# Rebuilding a minibinder against uL13, one mutation at a time

The target was the large ribosomal subunit protein uL13 from Nitrososphaerota.

Target sequence: MAHLIAEDVVVVDGSGHRLGRLASKVAKMLLSGRRVVVVNAERVLVTGTKEAILERYLKLIGRTWYSSIEEPQVWYPRRPERILWYTIARMLPRKKQKGREALSRLRVYSGVPEGLEKTSFTRFEDALHRSGISRSGRVVRTLTLAELSELLKGGGLQ

Starting binder sequence: DVEEFSEELKKIKTAEEFLEFAKAFIEYLREYAKSGKGKFSEDLYDLVDGVFDMYNEFLWEVPYDEELRDEIWDVSDDLEDVLKEYNEKLKQ

Folding the sequences together gives this model.
Amino acid sequence: MAHLIAEDVVVVDGSGHRLGRLASKVAKMLLSGRRVVVVNAERVLVTGTKEAILERYLKLIGRTWYSSIEEPQVWYPRRPERILWYTIARMLPRKKQKGREALSRLRVYSGVPEGLEKTSFTRFEDALHRSGISRSGRVVRTLTLAELSELLKGGGLQ
Amino acid sequence: DVEEFSEELKKIKTAEEFLEFAKAFIEYLREYAKSGKGKFSEDLYDLVDGVFDMYNEFLWEVPYDEELRDEIWDVSDDLEDVLKEYNEKLKQ
């Protein structure tokens, strides 16, 4: 464990970050050659109501993993760390060697693995969720990836 | 069967063992897709998750063996392709 947190590894705290914004920041770091570990993936946030978020995510998965958002799937990403991993992967040129190498430099965890508890975590201020009120004045609801994962297991598509 | 693969996955210690396992597992999934059984059981779903977890672990740990790393990438691509092909068949 201690050897996995060498000085050239960036440890990013996913807590409180918006999924897409965080993924973009991490993708840029990977492309620059950095090794990145994301912790607390289950605490990454998606904005919207439960129904809206589920619909958007299933649409996104359907474009990548299946042809219909309403039909059963054999497998799709539904664990928080996997959802975040694939969100980052979609932002990389996976068909090129550069993108393959970038992805090999990424590791994503739910929670904080032993040995990283006292590490100085990186956060991206412009990727943090800052307000419970939208530009239109409505209360902005969020789900964590943990909550989205539970919806995918029990209520959406099995 | 799924129980046998699940037990075998737990015993894998090297990237070479993983590659041998993954190739066999992908062939099992191809036969499963031909059977027309529909949705994966929760145990099979969890097994696929475990295989992707192990793939990611070995990519992190296989730093400079270019041939072995390429084989791990190829297997990952094959697994994704099998899952997508099966999903397309369910659409029909």

Every structure and every verdict in this talk was computed as a judgement of interface quality, and none has been tested by experiment.

## Trial 1: Y45L/E80Q

The starting design was our first template. Y45, on the binder's helix 3, packed on the target's V74, W75 and R78, and its side chain hydrogen-bonded to the backbone of the target's Y76. E80, on helix 4, formed a salt bridge with the target's R94 and a hydrogen bond with its Y86. The mutations put leucine at 45 and glutamine at 80.

Once Y45L/E80Q was made, the interaction with the target was predicted to be undermined, so the template stayed. The model gave no trustworthy placement for the variant, so its new contacts can't be read. Leucine has no ring or hydroxyl and glutamine has no charge, which may be why, though the pair can't be separated.

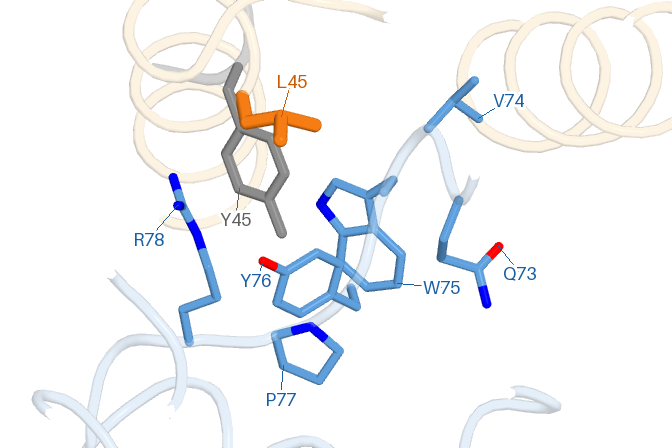
Close-up of Y45L, with the old side chain in gray, the new one in orange, and target residues including V74, W75, Y76 and R78 in blue. The close-ups each come from a single predicted structure, whose polar contacts are dashed; the text goes by what most predictions agree on, which may be fewer bonds.

## Trial 2: S6A/P63L

S6 sat on helix 1 and P63 in the loop between helices 3 and 4. Neither had a steady contact with the target. The mutations were serine to alanine and proline to leucine.

The S6A/P63L variant was thought to leave this binder better able to bind the target, and it became the template. A6 still touched nothing, while L63 now packed on the target's S104 and R105. The binder's W73 gained a hydrogen bond to S104, although K84 and N87 lost contacts with W65. The likely gain is leucine's added hydrophobic surface, but the two mutations were never tested apart.

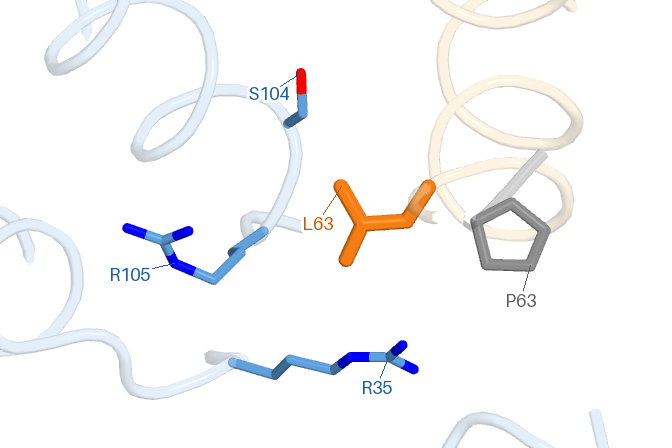
Close-up of P63L beside the target's R35, S104 and R105.

## Trial 3: N56S/L83I

N56, on helix 3, used its backbone to hydrogen-bond with the target's R107. L83, on helix 4, packed on the target's W75. Here asparagine became serine and leucine became isoleucine.

Applied to the template, N56S/L83I was predicted to disfavor binding, and it was dropped. I83 still packed on W75. S56 hydrogen-bonded to the target's R82 instead, and the binder's Y55 picked up W85, but the backbone bonds from positions 56 and 57 to R107 were both gone. Losing that hold on R107 may have cost more than the new contacts returned.

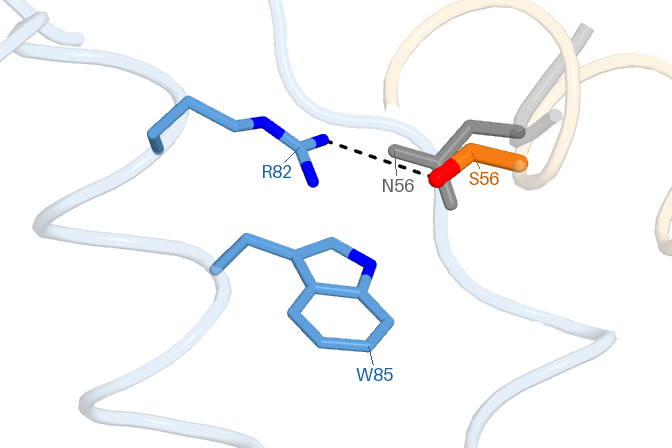
Close-up of N56S with the target's R82 and W85.

## Trial 4: D46P/D49E

Both residues sat on helix 3, facing the target's arginines. D46 came only lightly near R78 and R79. D49 did more: it hydrogen-bonded to W75, packed on W75 and R79, and formed a salt bridge with R79. The mutations were aspartate to proline and aspartate to glutamate.

Once D46P/D49E was made, the interaction with the target was predicted to be badly undermined. The template stood, and the variant's pose was too uncertain to show what replaced the old contacts. Proline fits poorly inside a helix, which is a plausible cause, but the longer acid at 49 can't be cleared of blame.

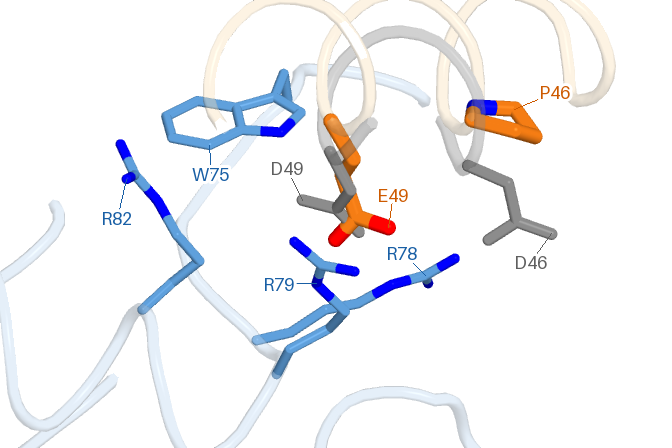
Close-up of D46P and D49E, with the target's W75, R78, R79 and R82.

## Trial 5: D74E/N87L

Both positions were on helix 4. D74 made slight contact with the target's R100, and N87 packed on its V74. The mutations lengthened the acid at 74 and put leucine at 87.

The D74E/N87L variant was thought to leave this binder less able to bind the target, so it was not kept. E74 lost its light touch on R100, while L87 packed on V74 just as asparagine had. The contacts explain little here. Perhaps position 87 prefers a polar side chain to a greasy one.

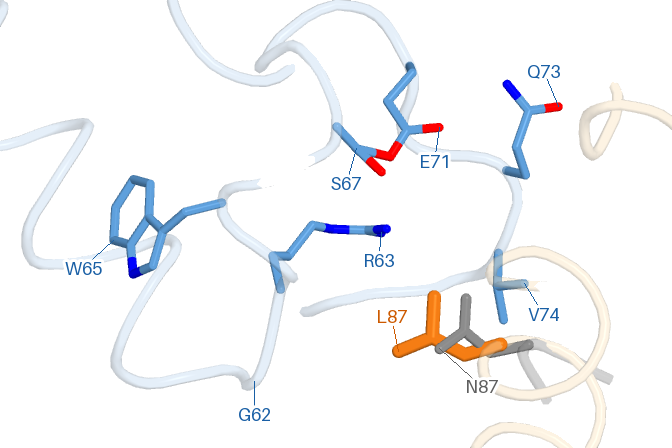
Close-up of N87L among target residues including W65, Q73 and V74.

## Trial 6: E42K/E57Q

Both glutamates were on helix 3. E42 formed a salt bridge with the target's R78. E57 formed one with R107, and its backbone also hydrogen-bonded to that residue. The mutations reversed the charge at 42 and removed it at 57.

Applied to the template, E42K/E57Q was predicted to disfavor binding strongly, and the template was unchanged. No dependable pose came back, so the new contacts are unknown. Charge offers a simple reading: a lysine facing an arginine should repel it, and a glutamine can't form a salt bridge.

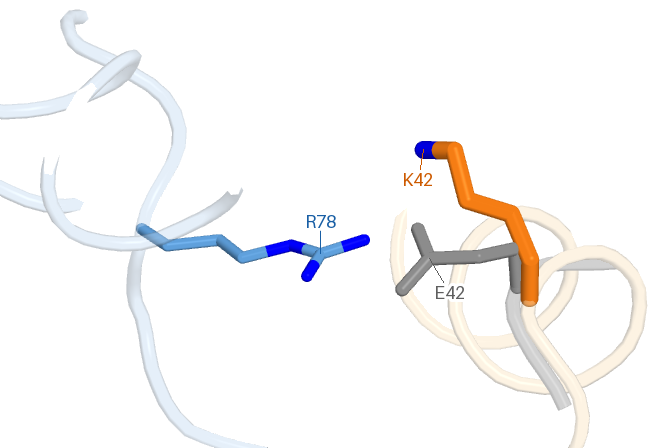
Close-up of E42K near the target's R78, with the variant laid onto the earlier design's pose.

## Trial 7: L83Y

This trial made a single change. L83, on helix 4, packed on the target's W75, and the mutation replaced it with tyrosine.

Once L83Y was made, the interaction with the target was predicted to be severely undermined, and the template held. The model no longer placed the binder with any confidence. With nothing else altered, the fault lies with this substitution. Tyrosine is larger than leucine and carries a hydroxyl, so it may simply not fit where leucine did.

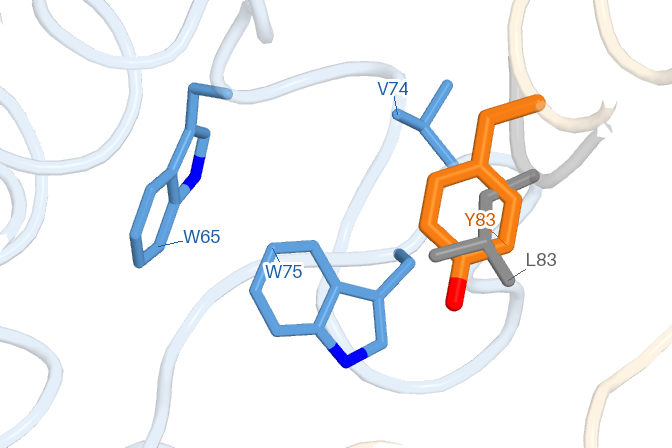
Close-up of L83Y with the target's W65, V74 and W75.

## Trial 8: R69S/L83I

R69, near the start of helix 4, formed a salt bridge with the target's E101. L83 again packed on W75. The mutations were arginine to serine and, once more, leucine to isoleucine.

The R69S/L83I variant was thought to leave this binder better able to bind the target, and it became the new template. S69 touched nothing steadily, so a salt bridge had been given up. I83 kept W75, L63 now packed on E101, N56 hydrogen-bonded to R82, and W73 packed on L103 while leaving Q97 and E101. The smaller serine may have made room for this rearrangement, but the pair shares the credit.

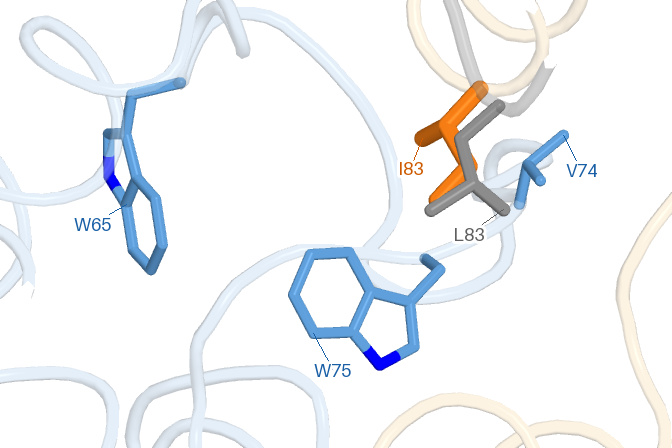
Close-up of L83I with the target's W65, V74 and W75.

## Trial 9: E42D/I83F

E42 still held its salt bridge with the target's R78, and I83 packed on W75. The mutations shortened the acid at 42 and put phenylalanine at 83.

Applied to the template, E42D/I83F was predicted to disfavor binding by a wide margin, and it went no further. D42 kept the salt bridge, and F83 packed on W65 and Y66 as well as W75. Elsewhere, N56 lost R82, W60 lost L4 and L63 lost E101. The bulkier ring may have gained its neighbors by disturbing the rest of the interface.

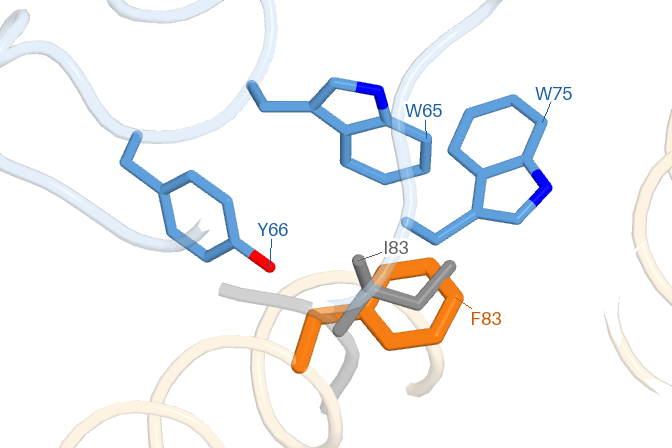
Close-up of I83F with the target's W65, Y66 and W75.

## Trial 10: Y64G

Y64 sat in the loop next to L63 and had no steady contact with the target. The single mutation cut it back to glycine.

Once Y64G was made, the interaction with the target was predicted to be strengthened, and glycine was carried forward. G64 also touched nothing. N87 moved its packing from V74 to Q73, and N56 lost its hydrogen bond to R82. Those contacts don't account for the gain. Glycine is small and flexible, so it may have let the loop settle more easily.

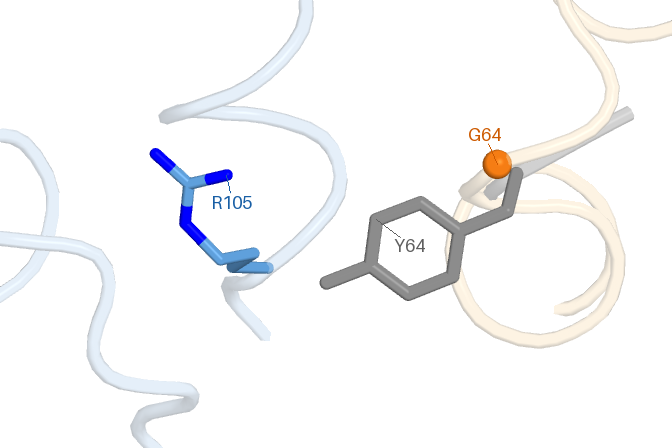
Close-up of Y64G near the target's R105.

## Trial 11: F40P/Y45N

F40, in the loop before helix 3, packed on the target's V74 and W75. Y45 packed on V74, W75 and R78 and hydrogen-bonded to the backbone of Y76. The mutations were phenylalanine to proline and tyrosine to asparagine.

The F40P/Y45N variant was thought to leave this binder far less able to bind the target, so the template remained. P40 only grazed Q73 and W75, and N45 kept R78 alone. F52 added packing on R82, and L90 lost P72. Two aromatic rings had gone from the surface around W75, which probably explains much of the drop.

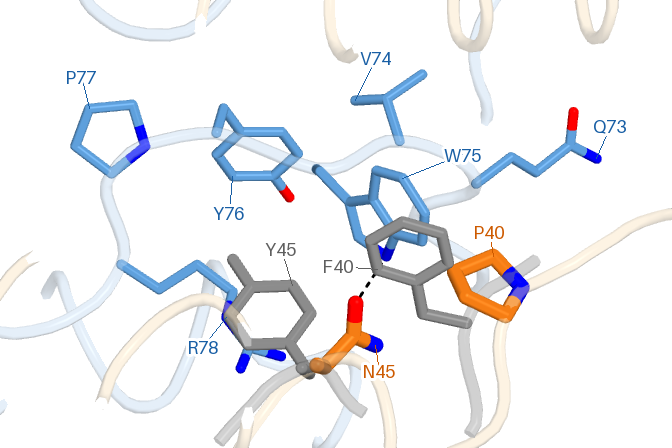
Close-up of F40P and Y45N, with target residues including V74, W75, Y76 and R78.

## Trial 12: L59R/E66K

L59, near the end of helix 3, packed on the target's S104. E66, at the start of helix 4, had no steady contact. The mutations were leucine to arginine and glutamate to lysine.

Applied to the template, L59R/E66K was predicted to favor binding, and both changes were kept. R59 still packed on S104, and K66 came just within reach of Q97. E57 regained its salt bridge with R107 and L63 packed on S104 again, while N87 and L90 gave up contacts with Q73 and V74. Extra positive charge is not an obvious benefit beside so many target arginines, so the cause stays open.

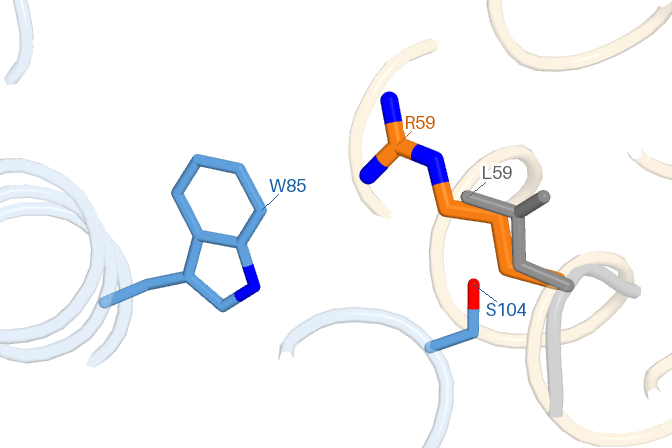
Close-up of L59R with the target's W85 and S104.

## Trial 13: S69T/K91L

S69 had no steady contact. K91, near the end of helix 4, hydrogen-bonded through its side chain to the backbone of the target's G62. The mutations were serine to threonine and lysine to leucine.

Once S69T/K91L was made, the interaction with the target was predicted to be preserved, about as in the template, which was therefore left alone. T69 lightly touched S104 and L91 lightly touched S68. The bond to G62 was lost, but N87 gained one to the backbone of W75. That exchange may be why the balance held.

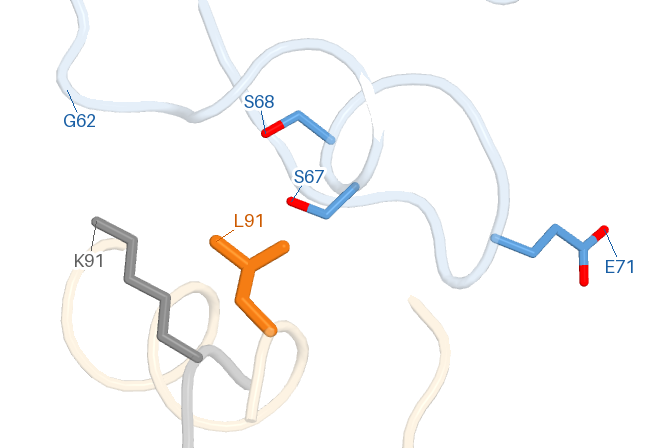
Close-up of K91L with the target's G62, S67, S68 and E71.

## Trial 14: R59V/N87F

R59 packed on the target's S104, and N87 packed on V74. The mutations were arginine to valine and asparagine to phenylalanine.

The R59V/N87F variant was thought to leave this binder far less able to bind the target, and it was set aside. V59 still packed on S104, and F87 spread over P72, Q73, V74 and W75. Meanwhile D49 lost its hydrogen bond to W75, D53 its salt bridge with R82, and W60 its backbone bond to R35. The large ring may have bought local packing at the expense of those polar contacts.

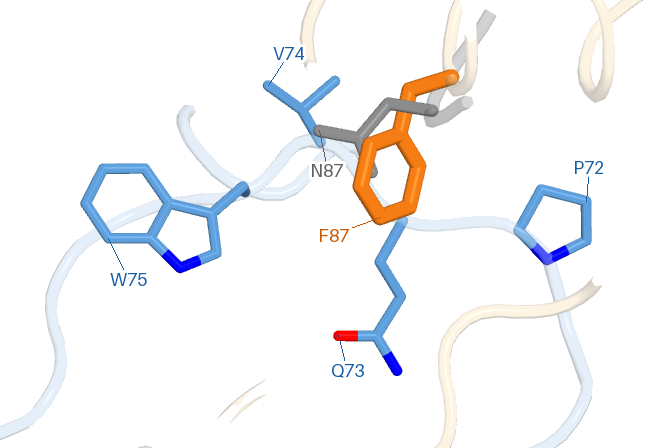
Close-up of N87F with the target's P72, Q73, V74 and W75.

## Trial 15: F52V/L63I

F52, on helix 3, packed on the target's W75. L63, in the loop, packed on E101, S104 and R105. The mutations were phenylalanine to valine and leucine to isoleucine.

Applied to the template, F52V/L63I was predicted to disfavor binding, and neither change was kept. V52 touched W75 and R82, and I63 kept S104 and R105 but not E101. N87 gained a hydrogen bond to the backbone of V74, while W60 lost its backbone bond to R35, D49 its packing on R79, and N56 its packing on W85. Valine has no ring to set against W75, a likely weakness.

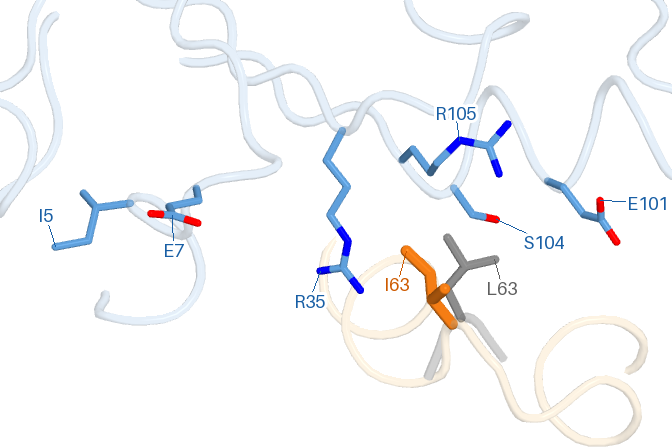
Close-up of L63I with target residues including E101, S104 and R105.

## Trial 16: F52Y/K91T

F52 packed on the target's W75, and K91 hydrogen-bonded to the backbone of G62. The mutations were phenylalanine to tyrosine and lysine to threonine.

Once F52Y/K91T was made, the interaction with the target was predicted to be undermined, and the template stayed in place. Y52 still packed on W75, T91 only brushed S67, and W73 lost W85. Tyrosine's added hydroxyl may sit poorly in a greasy contact, but the contacts leave this unsettled.

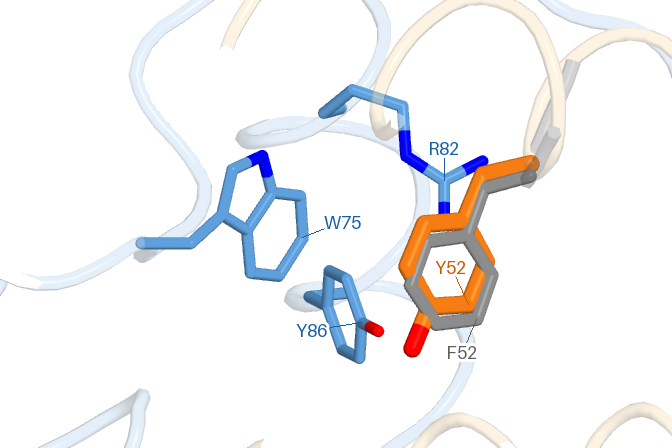
Close-up of F52Y with the target's W75, R82 and Y86.

## The design left standing

The overall best was the template set in trial 12, carrying S6A, P63L, R69S, L83I, Y64G, L59R and E66K. It was predicted to bind far better than the starting design.

Final binder sequence: DVEEFAEELKKIKTAEEFLEFAKAFIEYLREYAKSGKGKFSEDLYDLVDGVFDMYNEFRWEVLGDKELSDEIWDVSDDLEDVIKEYNEKLKQ

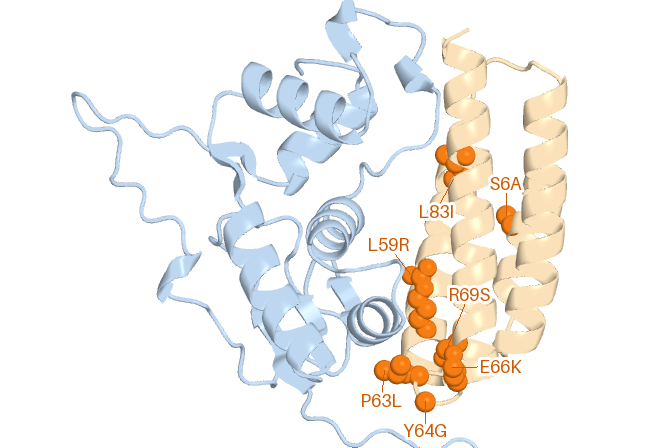
The whole final complex, with the target in pale blue, the binder in pale orange, and the side chains that differ from the start as orange spheres.

## What this target wants from a binder

The predictions favor a greasy, largely aromatic surface around the target's W75. Y45 and F52 served best as they were, and every replacement tried there ranked lower, though always alongside a second mutation. Position 83 favors a mid-sized aliphatic side chain: tyrosine failed there on its own, and phenylalanine failed in a pair.

Around that patch, the predictions favor acids facing arginines: E42 toward R78, D49 toward R79, D53 toward R79 and R82, E57 toward R107, and E80 toward R94. Pairs that removed or reversed such charges did worse. Keeping the charge was not always enough, since pairs containing D49E or E42D also fell.

At the far end, W60 packs across the target's strands, and L63 and W73 rest on the helix from R100 to R105. Leucine at 63 looks better than proline or isoleucine, with the doubt that comes from paired changes. Glycine at 64 was favored on its own. Arginine at 59 and serine at 69 came with gains, but neither was isolated.

Position 87 seems to favor asparagine over leucine or phenylalanine, even though both still packed on V74. K91 looks less critical, since leucine there, paired with S69T, cost nothing. What the predictions advise against is proline within helix 3, lost acids opposite arginines, and large rings forced in along helix 4. More contact in one spot did not reliably mean a better predicted binder.